# Fitting a nanobody to a YybH family protein

The starting design was a nanobody that met its target, a YybH family protein from Bacilli, mainly through CDR3, with help from the other two CDRs and the framework. Every structure and every change in binding described here was computed, and none was measured.

Target sequence: MSNKYKNLDILEDYIMRINTHDFKQVNEILTKKSLFIFTDQICSTPNEIQNYFENAWIEIRDEVYAANEVRLLFEDNHTKVYTYIYEYSGYDCNDQYVKGKGKATNVFCKIDGSWKLVHEHLSSF

Starting nanobody: QVQLQESGGGLVQAGGSLRLSCAVSGITVSNAAMYWYRQAPGKQRELVAIIYKGGSIYYADSAKGRFTISRDNTKNTVYLQMDNLKPEDTAVYYCNAARFLREYWGQGTQVTVSS

Folding the sequences together gives this model.
Amino acid sequence: MSNKYKNLDILEDYIMRINTHDFKQVNEILTKKSLFIFTDQICSTPNEIQNYFENAWIEIRDEVYAANEVRLLFEDNHTKVYTYIYEYSGYDCNDQYVKGKGKATNVFCKIDGSWKLVHEHLSSF
Amino acid sequence: QVQLQESGGGLVQAGGSLRLSCAVSGITVSNAAMYWYRQAPGKQRELVAIIYKGGSIYYADSAKGRFTISRDNTKNTVYLQMDNLKPEDTAVYYCNAARFLREYWGQGTQVTVSS
Repeated sequence: MSNKYKNLDILEDYIMRINTHDFKQVNEILTKKSLFIFTDQICSTPNEIQNYFENAWIEIRDEVYAANEVRLLFEDNHTKVYTYIYEYSGYDCNDQYVKGKGKATNVFCKIDGSWKLVHEHLSSF
Repeated sequence: QVQLQESGGGLVQAGGSLRLSCAVSGITVSNAAMYWYRQAPGKQRELVAIIYKGGSIYYADSAKGRFTISRDNTKNTVYLQMDNLKPEDTAVYYCNAARFLREYWGQGTQVTVSS
């Protein structure tokens, strides 16, 4: 399980983990202080983050999440900063196909030899 | 499904006031972040104000001191009170709701401020 993501770029790894729809997979690359600013709320604790992801997967059933137009704005040995257009598709509670997009910024830090997502900021497209 | 319907736009003289309303169905305004945007001809859409689920509020610099966002949970409606209007406030005003990555848009209401 943990080894199937070895050798992926950390952003690609994160997107792949999101698409498992299993928060345990996403949580492996978070820290206790990871901060998510979503368009509708700020999630600053592990429980708030877990609840957000799980509710989003309920709201958008069979969600496919992608990062497009990716830019690596900054990189050194311990930090990577990405911006991208996030896109999702899936089905709502009435089985209607839905899709949307927005802007994302991710900050990854290398902590104890492992890359971790420390910040995500989403905004309207 | 989810619908947002703006109203209250129109023609007003500079210095005047308007109150915009955004009537919402399909979601509860207290469970979403509610936004007002505006777009003047030939310009990019710009943020005006936000009211978050918990009631915290943000205003863009162009709106501070003149505009007030509020919501009425019993009517499931969000308002934008606009005072001391200026010709540069002329735009189509849009209501937006955001909830768990999903965004919903109204069709907009025209505000025209004459000098």

Numbering runs sequentially along each chain and follows no antibody scheme. In CDR3, F100 lay against a target helix, while L101 and R102 rested on a patch of tyrosines and aliphatic side chains. CDR1 and CDR2 faced the target loop from F38 to I42, and framework residues Y37 and R45 hydrogen-bonded to the target's C-terminal end.

## CDR3 and its surroundings

The first mutant combined Y35T and R102D. Y35 had hydrogen-bonded to the backbone of target T39, and R102 had leaned on target I60, Y88 and V98. Predicted binding was far weaker, and no reliable pose emerged. Shortening both side chains may have removed useful contacts, but their effects could not be separated.

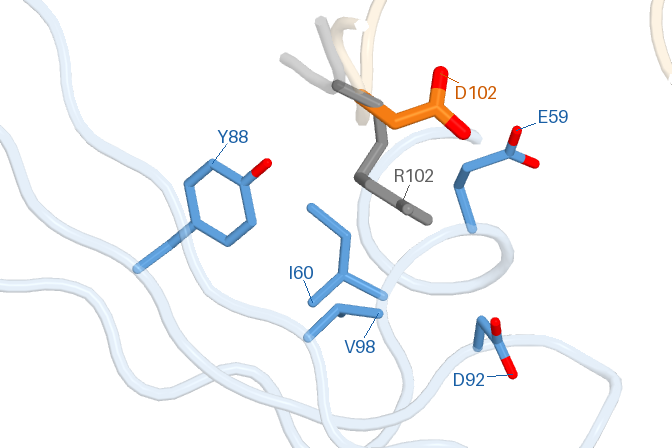
R102D laid onto the earlier pose, with the old side chain gray, the new one orange and target residues including I60, Y88 and V98 blue. In every panel, a dashed line is a polar contact in that particular model; the description keeps to bonds found in a majority of the models.

R99N replaced an arginine that formed a salt bridge with target E59. This mutant was predicted to bind more weakly than the starting design. N99 only grazed target T39 and D40, and although CDR2 gained contacts, binder Y37, K53 and L101 lost hydrogen bonds. That wider rearrangement may have contributed to the cost.

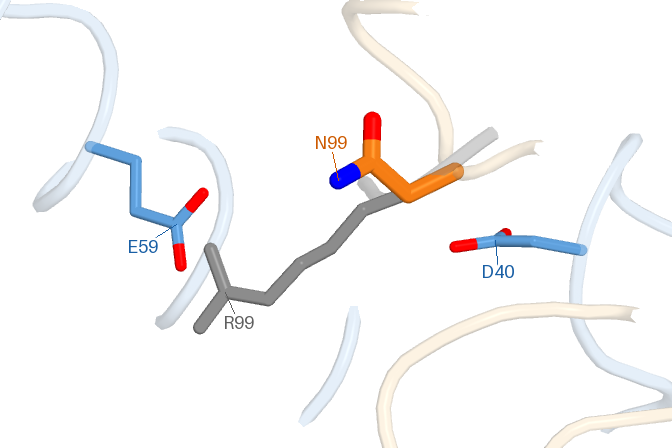
R99N beside target D40 and E59.

L101K changed a leucine that sat against target I60, Y65, Y86 and Y88, its backbone hydrogen-bonded to target Y52. The mutation was predicted to boost binding, and the mutant became the current lead. K101 formed a salt bridge with target E63, lay along Y65, Y86, Y88 and L122, and made a backbone hydrogen bond to Y88. Lysine probably suited the site because its hydrocarbon stem could cover the rings while its charged tip reached the acid. Binder Y52 and K53 also gained loop contacts.

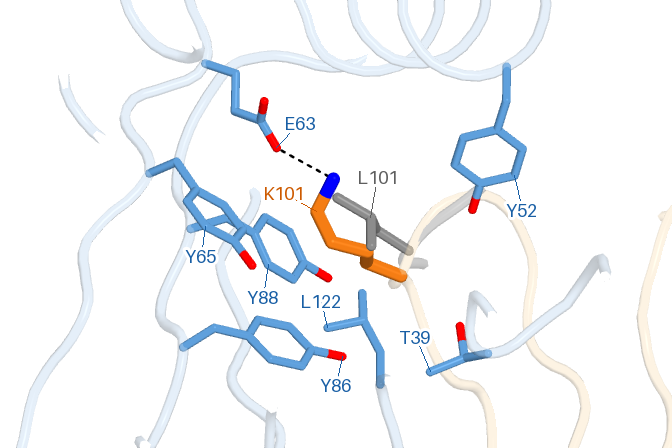
L101K among target E63, Y65, Y86, Y88 and L122.

On this background, R99N was paired with S56A. R99 still bridged to target E59, while S56 only brushed target I42. Predicted binding was essentially unchanged, and neither mutation was kept. Both new side chains made only marginal contact, suggesting that the E59 salt bridge was dispensable here.

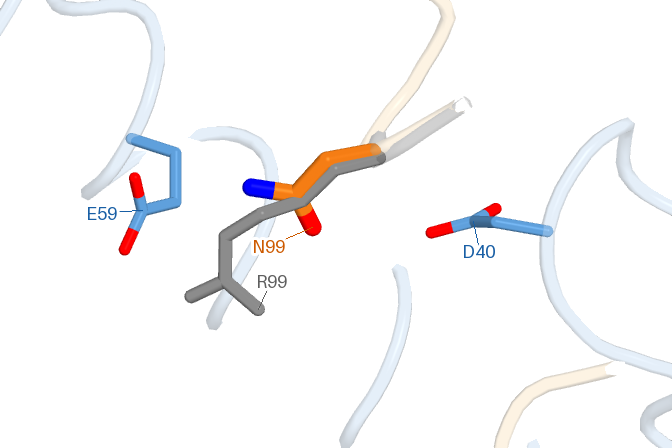
R99N with target D40 and E59.

K101L and E103Q altered the lysine paired with target E63 and a glutamate hydrogen-bonded to target S124. The pair was inferior by the score. Q103 preserved the S124 contacts, whereas L101 kept the tyrosines but lost E63 and L122, and binder R45 let go of target F125. This fitted a useful role for the lysine, though E103Q may also have mattered.

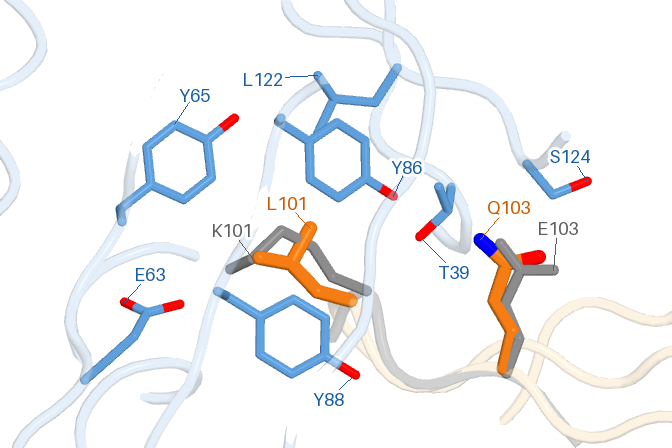
K101L and E103Q with target residues including E63, Y88, L122 and S124.

## The loop around target D40 and the patch around Y88

Next came K53I and S56T. K53 had a salt bridge with target D40 and a hydrogen bond to Q41, and S56 scarcely reached target I42. Predicted to bind more tightly, this mutant became the current lead. I53 retained a backbone-to-backbone hydrogen bond with D40 and rested against D40 and Q41, while T56 settled onto I42. Better packing plausibly outweighed the lost polar contacts, although neither mutation was tested alone.

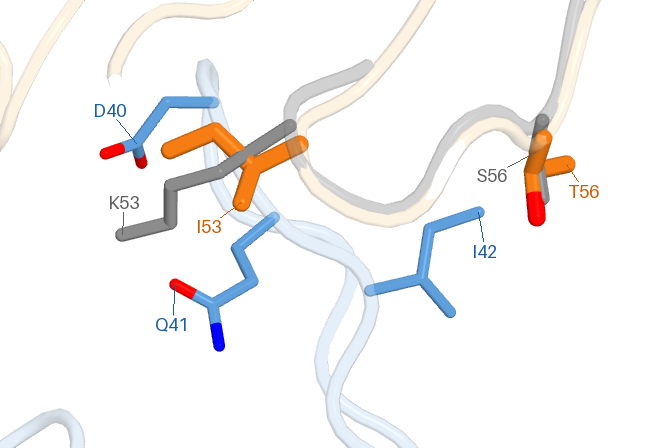
K53I and S56T along target D40, Q41 and I42.

A33G and R102L changed an alanine touching target D40 and an arginine touching target Y88 and V98. Predicted binding was stronger, and both were carried into the current lead. G33 made little contact, while L102 covered I60 as well as Y88 and V98. Leucine may have matched this nonpolar patch better, or glycine may have made room for the loop. The gain came despite the loss of binder R99's salt bridge and E103's hydrogen bond.

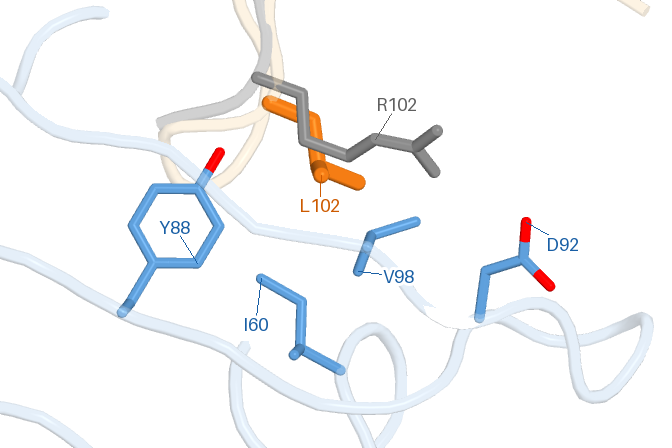
R102L near target I60, Y88, D92 and V98.

Y52F was tried with E103K. Binder Y52 had spanned target I37, D40, Q41 and I42, and E103 had rested on target S124. The combination was computed to be unfavorable. F52 kept the same neighbors, and K103 hydrogen-bonded to S124 and the backbone of the target's own K101. However, binder K101 lost target L122 and binder L102 lost target Y88, so disturbed CDR3 packing was one possible cause.

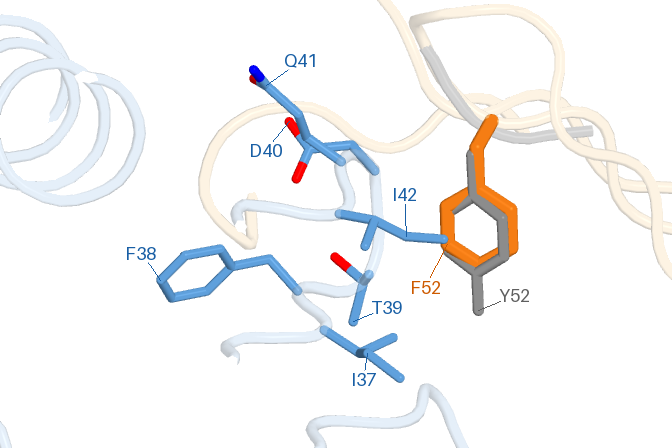
Y52F against target residues I37 through I42.

G33V and I53E replaced the glycine near target T39 and D40 and the isoleucine lying on D40 and Q41. Together they were predicted to diminish binding greatly, and the complex could not be placed with confidence. Valine may have crowded the loop, and glutamate may have been repelled by D40.

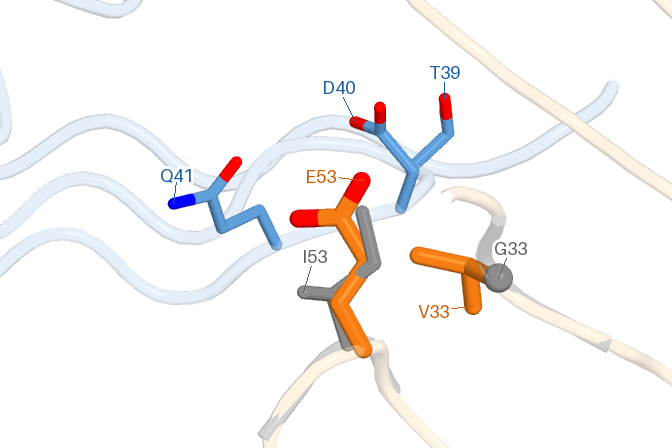
I53E and G33V laid onto the earlier pose, beside target T39, D40 and Q41.

Y52M and F100D exchanged two aromatic residues. Binder Y52 lay along the target loop, while F100 contacted Y52, N55, A56 and E59 of the target helix. The mutant was far inferior by the score and had no dependable pose. Losing both rings probably removed substantial packing, and aspartate would have brought a negative charge near E59.

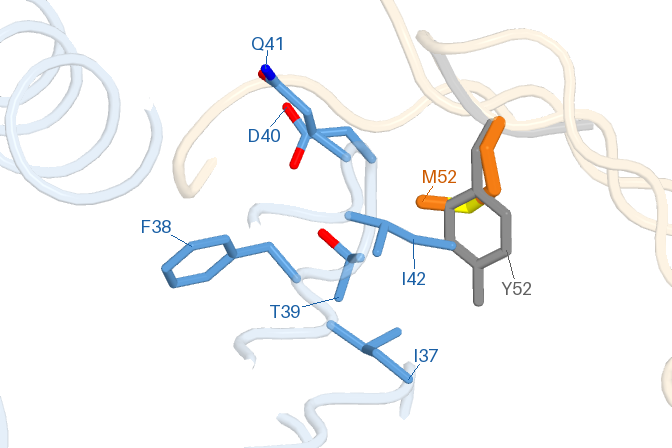
Y52M laid onto the earlier pose, with target I37 through I42.

A32E and E103P altered an alanine that skimmed target D40 and the glutamate against target S124. Predicted binding was much weaker, with no trustworthy pose to inspect. Repulsion from D40 and a proline-induced distortion of CDR3 were both possible reasons.

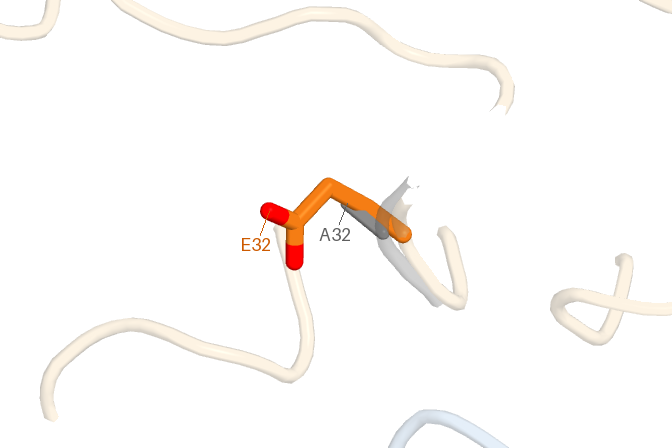
A32E laid onto the earlier pose, with no target residue close enough to draw.

Y52S alone replaced the binder ring covering target I37, D40, Q41 and I42. It was computed to be strongly unfavorable, leaving the binding geometry uncertain. This single mutation isolated the importance of position 52, where serine was presumably too small to cover the same surface.

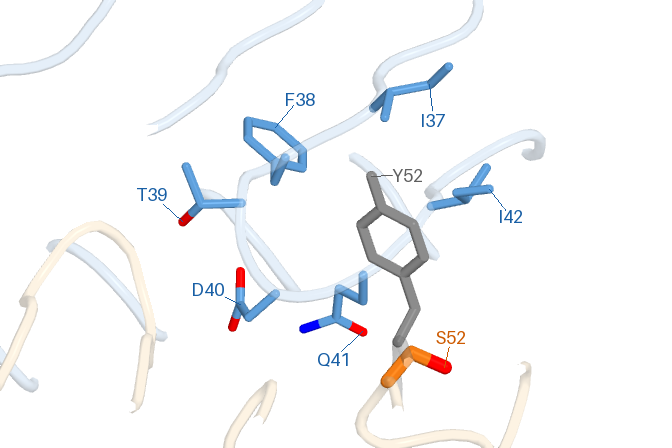
Y52S beside target I37 through I42.

G33A and R99I changed two residues that only lightly touched target D40 in the current lead. The mutant was predicted to bind far more weakly. A33 regained contact with D40, while I99 remained at the margin. These small contact differences did not explain so large an effect.

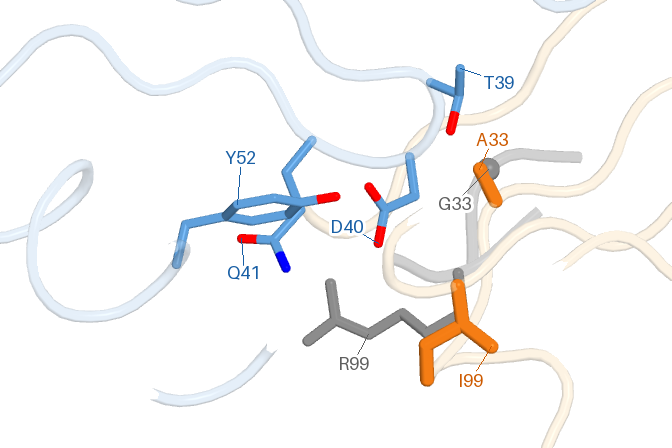
G33A and R99I with target T39, D40, Q41 and Y52.

G33H accompanied K101R, replacing the glycine beside the target loop and the lysine that reached across the tyrosines to target E63. Predicted binding fell sharply, and no convincing pose was found. Arginine preserved the charge, so its broader tip or the bulk of histidine may have been the obstacle.

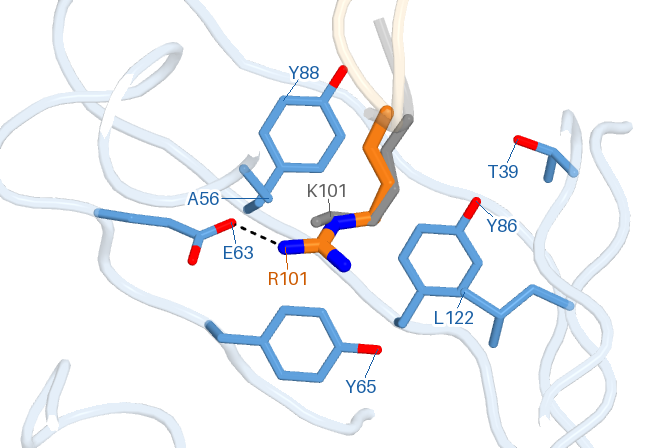
K101R among target residues including E63, Y65, Y86 and Y88.

## CDR2 and its neighbors along target I37 to I42

Y52S returned alongside I53V, changing two binder residues that lay against target D40 and Q41. This mutant was much inferior to the current lead by the score. V53 preserved the isoleucine's contacts, but S52 hardly reached D40, and binder T56 lost target I42. The missing ring was the likely cause, given the result for Y52S alone.

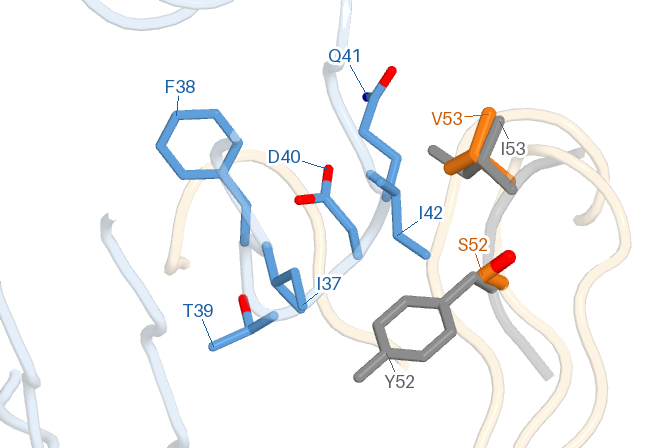
Y52S and I53V along target I37 through I42.

Y52P and R99K replaced the same loop-covering tyrosine and the arginine grazing target D40. They were predicted to diminish binding severely. Both new residues merely brushed D40, and binder T56 again lost target I42, suggesting that the ring also helped position its neighbors.

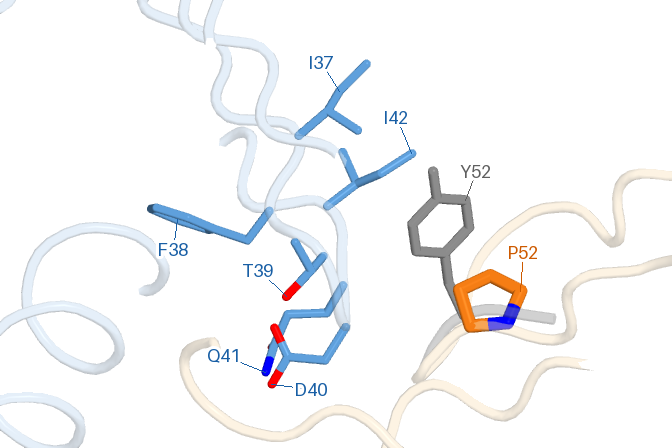
Y52P facing target I37 through I42.

I53F put a ring in place of the isoleucine against target D40 and Q41. Predicted binding was weaker. F53 kept the backbone hydrogen bond and the Q41 contact but no longer packed against D40, and binder R99's restored salt bridge did not compensate. A compact, branched side chain apparently fitted better.

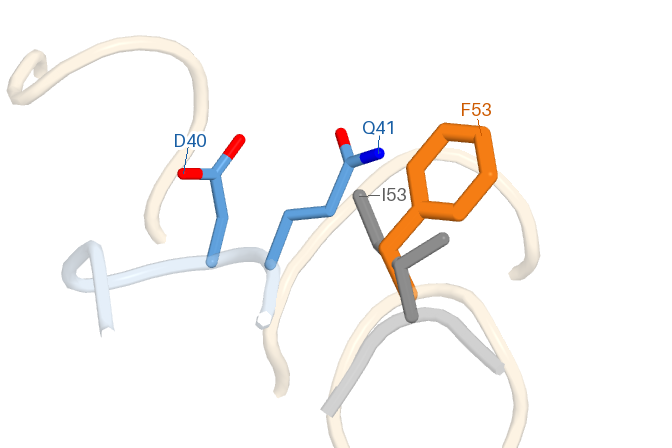
I53F next to target D40 and Q41.

Y35M and Y58S replaced two binder tyrosines, the first hydrogen-bonded to the backbone of target T39 and the second just reaching target I42. Predicted binding stayed about the same, and the current lead was retained. M35 made faint contact with T39, S58 had no consistent partner, and binder E103 regained its hydrogen bond to target S124. Neither ring seemed essential in this background.

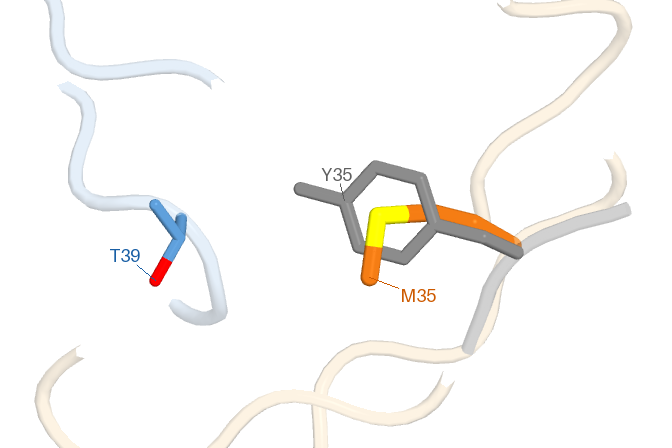
Y35M beside target T39.

## The interface as a whole

The best design carried A33G, K53I, S56T, L101K and R102L. It was predicted to bind far more tightly than the starting nanobody, with a confidently modelled interface.

Final nanobody: QVQLQESGGGLVQAGGSLRLSCAVSGITVSNAGMYWYRQAPGKQRELVAIIYIGGTIYYADSAKGRFTISRDNTKNTVYLQMDNLKPEDTAVYYCNAARFKLEYWGQGTQVTVSS

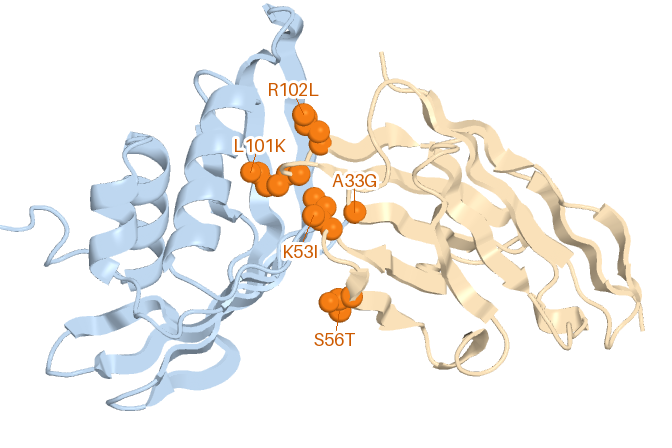
The whole final complex, with the target pale blue, the binder pale orange and the side chains that differ from the start as orange spheres.

The predictions favored a binder that held two regions of this target. In CDR3, they favored lysine at 101 to cross the target's tyrosines and reach E63, flanked by phenylalanine at 100 on the helix and leucine at 102 on the nonpolar patch, although those flanking positions were changed only in pairs with others. In CDR2, they favored tyrosine at 52 across the target loop, with isoleucine at 53 and threonine at 56 packing nearby. Glycine at binder position 33 accompanied the best result, while the R99 salt bridge and the rings at 35 and 58 appeared dispensable in later designs.

The predictions argued most clearly against a small residue at binder position 52, and also against phenylalanine at 53. Paired mutations suggested, less directly, avoiding bulk at 33, proline at 103, and acidic side chains facing target D40, E59 or the nonpolar patch.